The binder covers a surface of a SPOR domain-containing protein from Cyanobacteriota where aromatic and aliphatic side chains lie alongside positively charged ones.

Target sequence: MTYREKLHPWCVVWDGPNCRSVAVGRYRHRQDAEARVRTLGRQKPESSYRLLFDAAGTYPNGDPAPN

Starting binder sequence: SSKMSKKEYEKYEKIFAEIILEAMKKLEKLKKQPKSPETLEKIEVIEDLKEDIRESFEYGLPSEMPAIVKFYKDILKDL

Predicted complex (target, then binder):
């Protein structure tokens, strides 16, 4: 993993069923992640999106499941 | 979310200033080296880090600060 890949610690996470959580976006700056959470909240109000600082890359990249 | 207390703010202001100084010192050393592709990349990364560190102090929540500090210190150690 390059240093540039590591420099996106601000993560937008979708929390799905069965305690599944996936990263749907990663950003250099907190404000960009906040804007994304706001946009996703307007577009998909039934879904759970949250912002967090994920230095370790805990969440795998992915798309929200239909269920 | 809640703002930092004055005491908490002064604590992290000092910590982030020290991280920035470490970044500037490492940058100075890199700029004295031959400009290989690796060295140029590290210079660019440290310039981006200075911006990212400042943004994280300004906009980060108090609960996020320990993780942010550790993250940037670890990156600088590896450069």
């Amino acid at each position: 993993m390059t240093y540039r890949e590591k420099l996106h610690p601000w993560c937008v996470v979708w929390d799905g069923p069965n305690c599944r959580s996936v990263a749907v976006g990663r950003y250099r700056h907190r404000q960009d992640a906040e804007a994304r959470v706001r946009t996703l909240g307007r577009q998909k109000p039934e879904s759970s999106y949250r912002l967090l600082f994920d230095a370790a890359g805990t969440y795998p990249n992915g798309d929200p499941a239909p269920n | 979310s809640s703002k930092m207390s004055k005491k908490e703010y002064e604590k992290y202001e000092k910590i982030f200033a020290e991280i920035i100084l470490e970044a500037m010192k490492k940058l100075e050393k890199l700029k004295k080296q031959p400009k290989s592709p690796e060295t140029l990349e590290k210079i660019e990364v440290i310039e981006d880090l200075k911006e990212d560190i400042r943004e994280s102090f300004e906009y980060g929540l108090p609960s996020e600060m320990p993780a942010i500090v550790k993250f940037y210190k670890d990156i600088l150690k590896d450069l």

On the target, Tyr3, Lys6 and Leu7 sit on a helix, followed by Pro9 in a loop. Trp10 and Phe53 come from strands, with Ala55 in a further loop, while Arg28, His29, Arg30 and Gln31 form a polar stretch running from a loop into a helix. The binder meets this surface mainly with its second and third helices.

All structures and effects here are computed, so each verdict comes from a model and none from an experiment. Each step is made on the working design, the best so far, and compared with it.

## Step 1: positions 48, 60 and 61

Changing Asp48 to Glu, Gly60 to Tyr and Leu61 to Ala has a large negative predicted effect. In the binder's second helix, Asp48 forms salt bridges with target Arg4 and Arg28, and the longer Glu keeps neither, reaching Leu7 and making a backbone hydrogen bond with Arg28 instead. In the following loop, Tyr60 gains a hydrogen bond to target Trp10, but Ala61 loses the leucine's contact with Arg30. Binder Glu51, Asp52 and Glu55 also lose contacts with Arg28 or His29, so the new interactions probably fail to repay a disturbed polar network.

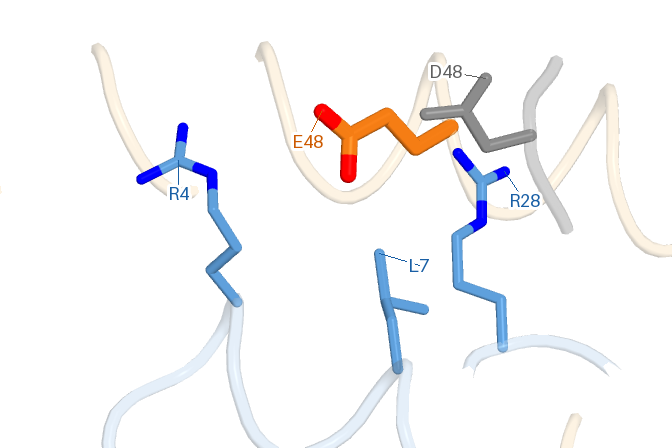
Asp48 to Glu near target Arg4, Leu7 and Arg28, with the old side chain gray, the new one orange and target residues blue. Throughout, dashed lines are the polar contacts of just the one model drawn; the description keeps to bonds found in a majority of the models.

## Step 2: positions 44, 52 and 61

With Glu44 to His, Asp52 to Pro and Leu61 to Phe, the predicted effect is strongly negative. His44 gives up a salt bridge to target Arg4, while Phe61 still lies against Arg30. Pro52 touches Arg28 and His29 but cannot supply the aspartate's salt bridge and hydrogen bond, and proline may also distort the second helix. Binder Asp48 and Glu51 each lose a salt bridge too.

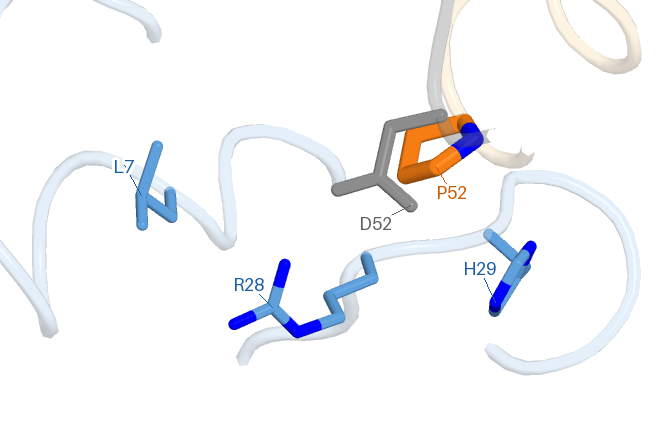
Asp52 to Pro, with target Leu7, Arg28 and His29.

## Step 3: positions 68 and 71

Substituting Ile68 to Lys and Phe71 to Tyr gives a large negative predicted effect. In the binder's third helix, Ile68 rests on target Trp10 and Phe53, and Phe71 on Lys6, Pro9, Phe53 and Ala55. The model cannot place the variant reliably. A charge against two aromatic rings is a plausible cause, though the added hydroxyl may contribute.

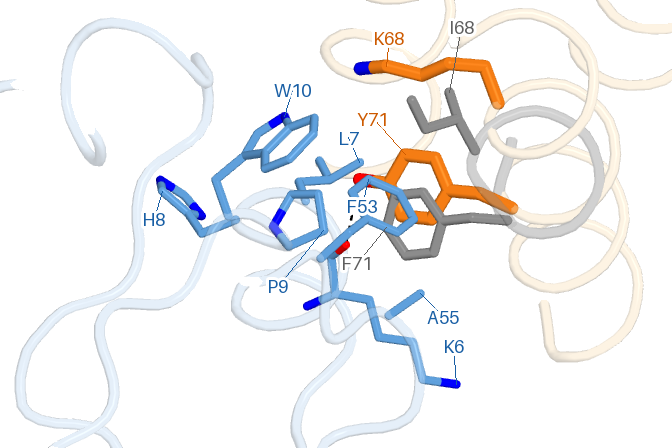
Ile68 to Lys and Phe71 to Tyr, with target residues including Pro9, Trp10 and Phe53.

## Step 4: positions 44 and 64

The predicted effect of Glu44 to Leu with Glu64 to Asp is strongly negative. Glu44 pairs with target Arg4, while Glu64, in the third helix, lies on Trp10 and pairs with Arg30. No trustworthy arrangement emerges for the variant. Leucine cannot form a salt bridge and aspartate may be too short for both of Glu64's roles, but the two changes cannot be separated.

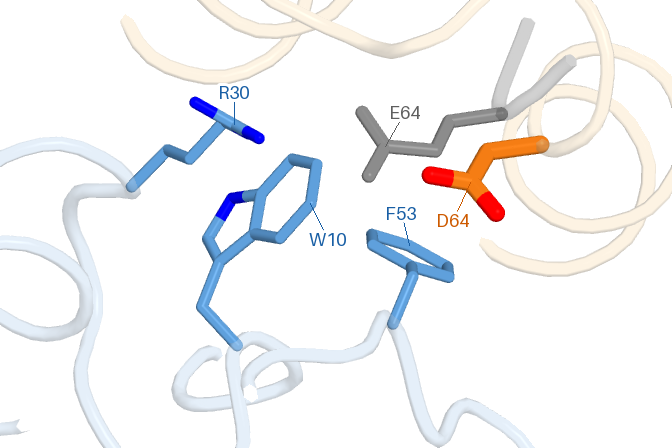
Glu64 to Asp, with target Trp10, Arg30 and Phe53.

## Step 5: position 49

Leu49 to Ile has a positive predicted effect and enters the working design. Both side chains touch target Leu7 from the second helix, and binder Glu55 gains a hydrogen bond to the backbone of Arg30. The different branching may seat the helix better, although the contacts at position 49 do not show how.

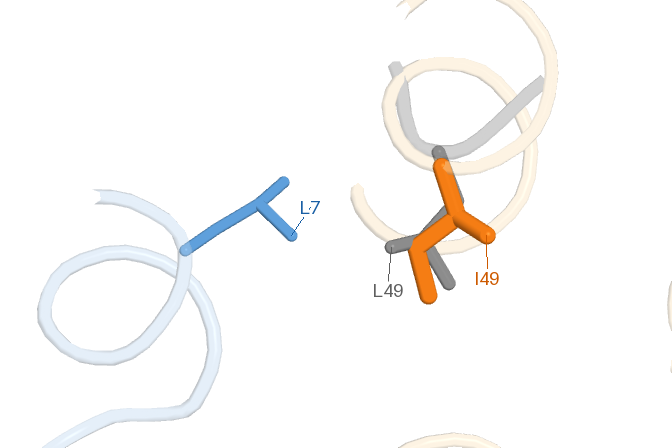
Leu49 to Ile beside target Leu7.

## Step 6: position 56

For Ser56 to Glu, the predicted effect is negative and large. Ser56, in the second helix, hydrogen bonds to target Trp10. Glutamate keeps that bond and adds packing on the ring, but binder Glu55 loses its bond to the Arg30 backbone. The site may have too little room for a longer, charged side chain.

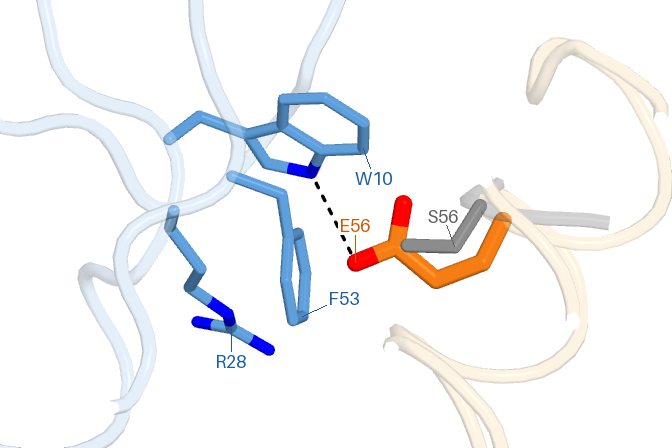
Ser56 to Glu, with target Trp10, Arg28 and Phe53.

## Step 7: position 59

Tyr59 to Lys is negative in its predicted effect. At the end of the second helix, the tyrosine rests on target Gln31, whereas lysine only grazes Arg30 and Gln31. Binder Glu55 and Ser56 lose hydrogen bonds to Arg30 and Trp10. A flexible cation near an arginine is probably a poor replacement for a flat ring.

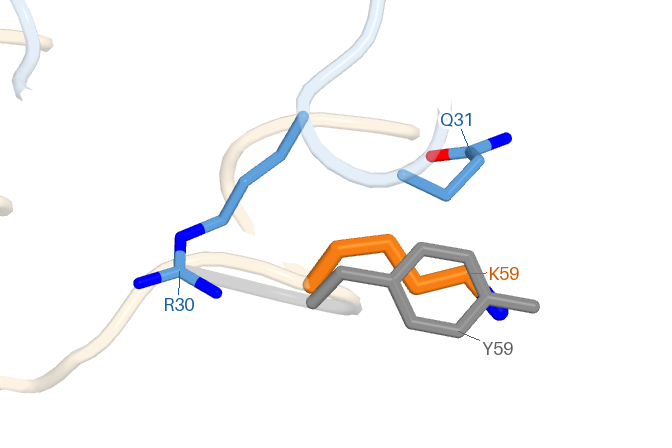
Tyr59 to Lys, with target Arg30 and Gln31.

## Step 8: position 64

Changing Glu64 to Val produces a large negative predicted effect. Valine touches target Phe53 but loses both the Trp10 packing and the Arg30 salt bridge, and several hydrogen bonds from the second helix disappear. Made alone, this substitution suggests that glutamate's combination of reach and charge matters here.

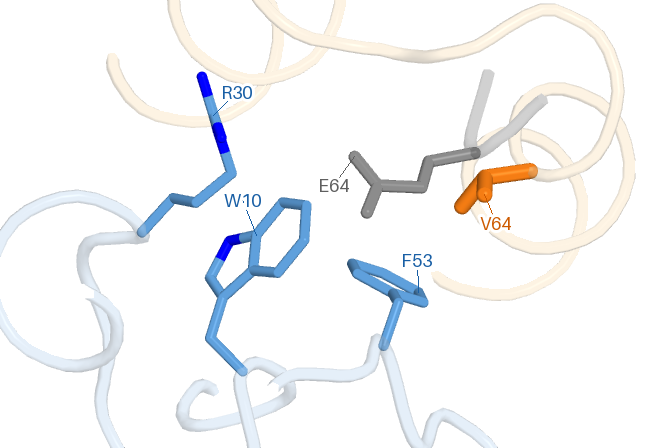
Glu64 to Val, with target Trp10, Arg30 and Phe53.

## Step 9: positions 45 and 55

Together, Val45 to Met and Glu55 to Tyr have a negative predicted effect. Met45 touches target Tyr3 as valine does. Tyr55 lies against His29 and Gln31 but lacks the glutamate's hydrogen bonds to the backbone of Arg30 and Gln31, and binder Ser56 loses its bond to Trp10. Carboxylates suit the exposed backbone amides at the start of a helix, making position 55 the likelier cause.

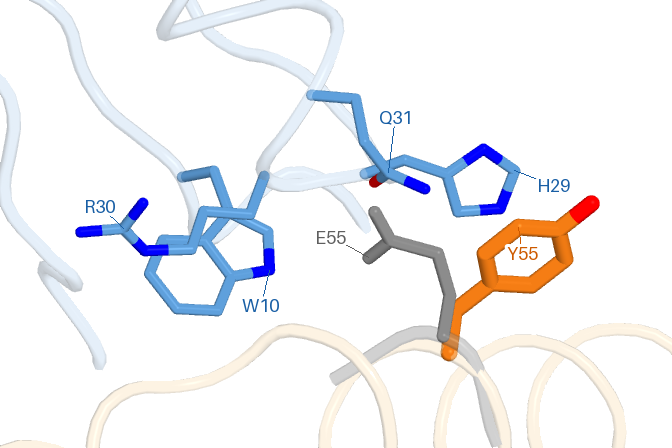
Glu55 to Tyr, with target Trp10, His29, Arg30 and Gln31.

## Step 10: position 59

The predicted effect of Tyr59 to Phe is neutral, and the working design keeps its tyrosine. Phenylalanine rests on target Gln31 just as tyrosine does. Taken with the lysine result, this suggests that the ring is the useful part and the hydroxyl is dispensable.

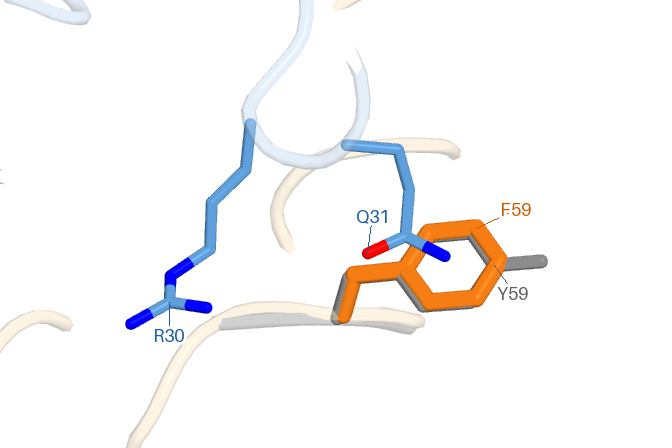
Tyr59 to Phe, with target Arg30 and Gln31.

## Step 11: positions 48 and 71

With Asp48 to Leu and Phe71 to His, the predicted effect is positive, and both are carried forward. Leu48 gives up the salt bridge to target Arg28 but still packs against that residue and Leu7, offering them a nonpolar surface. His71 keeps the ring contacts with Pro9, Phe53 and Ala55, trades Leu7 for Lys6, and hydrogen bonds to the Lys6 backbone. Binder Ile75 and Asp78 also engage Lys6, the latter by a salt bridge, while Ser56 loses its bond to Trp10. Either substitution, or both, could account for the gain.

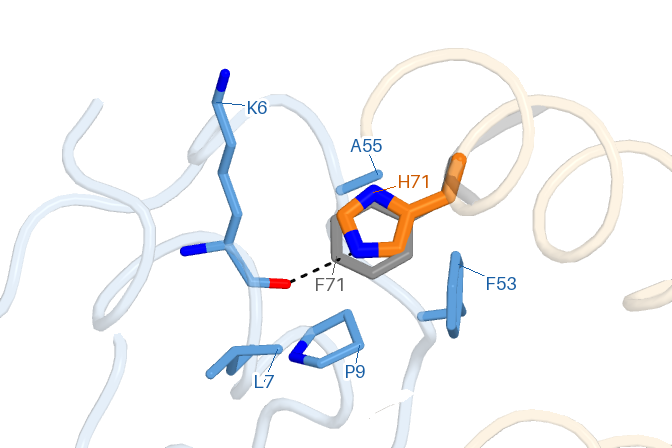
Phe71 to His, with target Lys6, Leu7, Pro9, Phe53 and Ala55.

## Step 12: positions 64 and 71

Glu64 to Met with His71 to Trp has a strongly negative predicted effect. The variant has no dependable placement on the target, so its contacts cannot be read. Methionine lacks the charge that pairs with target Arg30, and tryptophan may be too bulky for the space among Lys6, Pro9, Phe53 and Ala55.

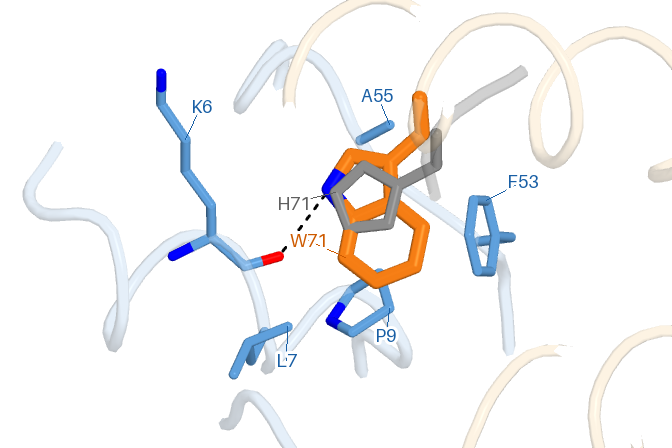
His71 to Trp, with target Lys6, Leu7, Pro9, Phe53 and Ala55.

## Step 13: position 68

Ile68 to Leu brings a large negative predicted effect. Leucine touches the same target rings, Trp10 and Phe53, and binder Val45 even gains a contact with Leu7. The contacts do not explain the loss, but with the two residues being isomers, the site appears sensitive to exact shape.

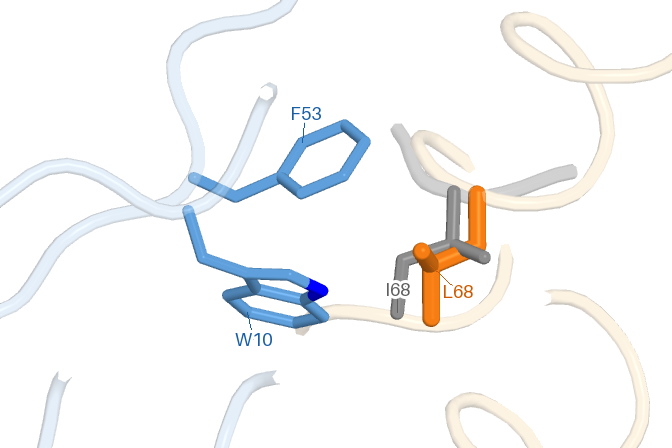
Ile68 to Leu, with target Trp10 and Phe53.

## Step 14: positions 48, 51 and 55

For Leu48 to Tyr, Glu51 to Pro and Glu55 to Met, the predicted effect is negative. Tyr48 keeps target Leu7 and Arg28 and adds hydrogen bonds with His8 and Arg28, while Met55 stays against His29. Pro51 loses the Arg28 salt bridge and may strain the second helix. Binder Ile75 and Asp78 also let go of Lys6, and Asp78 loses its bond to Tyr3. These losses seem to outweigh the tyrosine's gains.

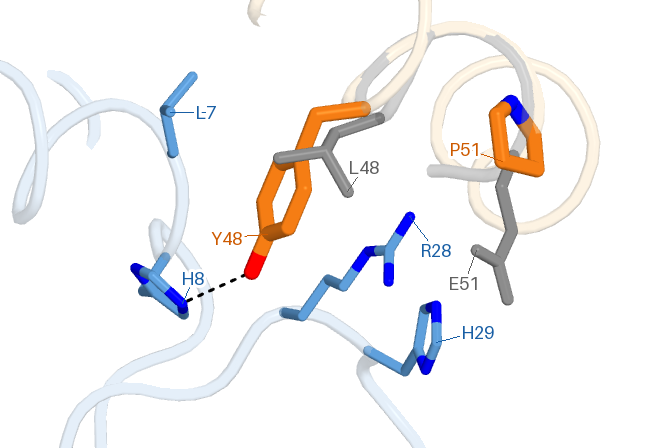
Leu48 to Tyr and Glu51 to Pro, with target Leu7, His8, Arg28 and His29.

## Step 15: position 71

The predicted effect of His71 to Leu is strongly negative. Leucine touches the same four target residues but cannot hydrogen bond to the Lys6 backbone, and binder Asp78 loses its polar links to Tyr3 and Lys6. New packing from Ile49 and Ile75 does not compensate. Histidine's flat ring, its hydrogen bond or both appear to matter.

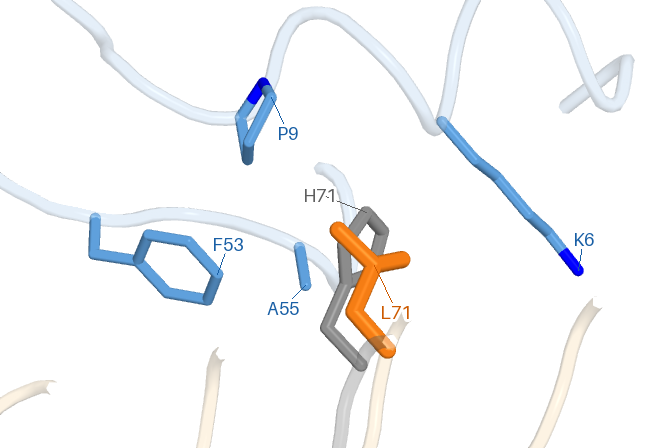
His71 to Leu, with target Lys6, Pro9, Phe53 and Ala55.

## Step 16: positions 48, 68 and 71

Combining Leu48 to Glu, Ile68 to Phe and His71 to Ile gives a negative predicted effect. The binder shifts on the target. Phe68 leaves Trp10 and Phe53 for Pro9 and Arg28, Ile71 loses Phe53 and the Lys6 hydrogen bond, and Glu48 retains only Leu7. Some contacts form elsewhere, but binder Glu51, Asp52 and Glu55 lose links to Arg28 or His29. The larger ring may force the move, though it is not tested alone.

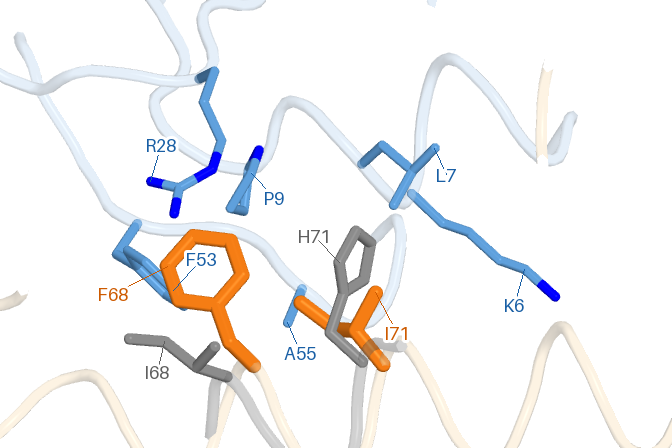
Ile68 to Phe and His71 to Ile, with the old binder laid onto the new pose, near target Pro9, Arg28 and Phe53.

## Step 17: positions 11 and 71

Lys11 to Met and His71 to Glu have a large negative predicted effect. The model finds no convincing placement for this variant. Lys11, in the binder's first helix, has no stable target contact to lose, so suspicion falls on position 71. Glutamate there would put a charge against target Pro9 and Phe53, and it cannot donate a hydrogen bond to the Lys6 backbone.

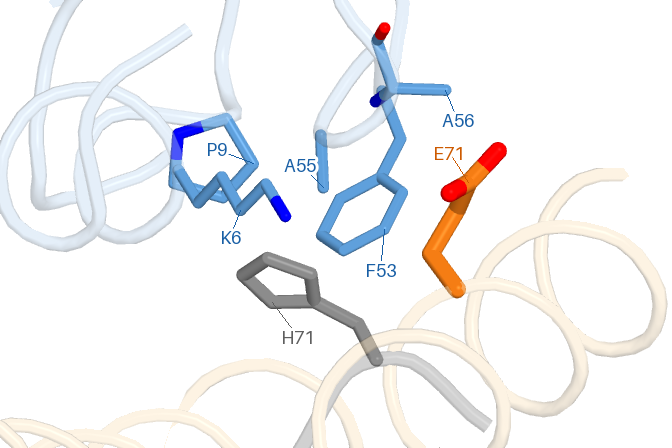
His71 to Glu, with target residues including Lys6, Pro9 and Phe53.

## Step 18: positions 42, 53 and 77

The predicted effect of Lys42 to Arg, Ile53 to Leu and Lys77 to Asn is positive, and all three join the working design. Lys42 only brushes target Tyr3, and none of the new side chains holds a lasting contact with the target. Binder Ile75 does gain packing on Tyr3. The benefit may come indirectly, through the way the second and third helices settle, and cannot be assigned to one substitution.

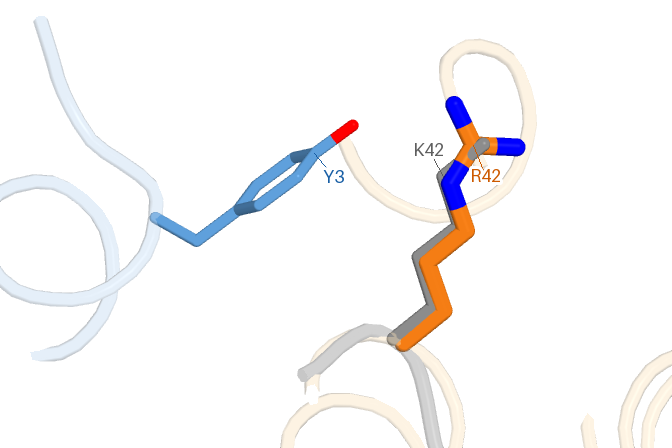
Lys42 to Arg near target Tyr3.

## Step 19: positions 55 and 68

With Glu55 to Pro and Ile68 to Gln, the predicted effect is negative and large. Pro55 scarcely reaches target His29 and loses the hydrogen bonds to the Arg30 and Gln31 backbone. Gln68 still touches Trp10 and Phe53, but presents a polar amide to their rings. Binder Asp78 loses its Lys6 salt bridge, and a few gains near Tyr3, Arg4 and Leu7 do not make up the difference.

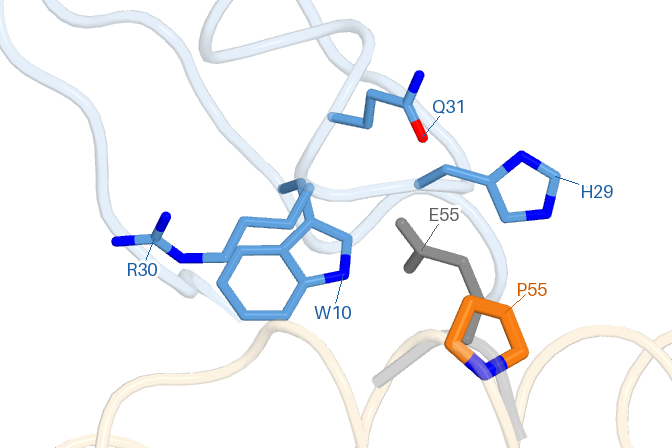
Glu55 to Pro, with target Trp10, His29, Arg30 and Gln31.

## What the target wants

The best design is the one from step 18, predicted to be far better than the start and to have a confidently modelled interface. It carries Lys42 to Arg, Asp48 to Leu, Leu49 to Ile, Ile53 to Leu, Phe71 to His and Lys77 to Asn.

Final binder sequence: SSKMSKKEYEKYEKIFAEIILEAMKKLEKLKKQPKSPETLERIEVIELIKEDLRESFEYGLPSEMPAIVKHYKDILNDL

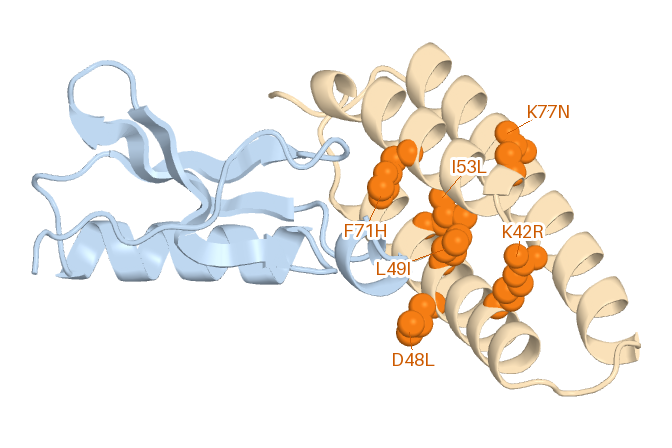
The whole final complex, with the target pale blue, the binder pale orange and the side chains that differ from the start as orange spheres.

On the binder's third helix, the predictions favor closely fitted side chains: Ile68 on target Trp10 and Phe53, and a compact ring, best seen with His71, against Pro9 and Phe53 and within bonding reach of the Lys6 backbone. Even leucine does poorly at either position. Glu64 appears to need both length and charge to serve Trp10 and Arg30.

Along the target's polar stretch, the predictions favor acids at binder positions 51, 52 and 55, facing Arg28, His29 and the backbone of Arg30 and Gln31, with an aromatic ring at 59 and a small residue at 56. Toward target Tyr3 and Leu7, the favored design is mostly nonpolar, with Val45, Leu48, Ile49, Ile75 and Leu79, while Asp78 pairs with Lys6.

The predictions argue against charge or extra bulk at 68 and 71, removing the acid at 64, and proline in the second helix, although several of these changes appear only in combination. Extra contacts are no guarantee of a predicted gain, particularly when they cost existing salt bridges and hydrogen bonds.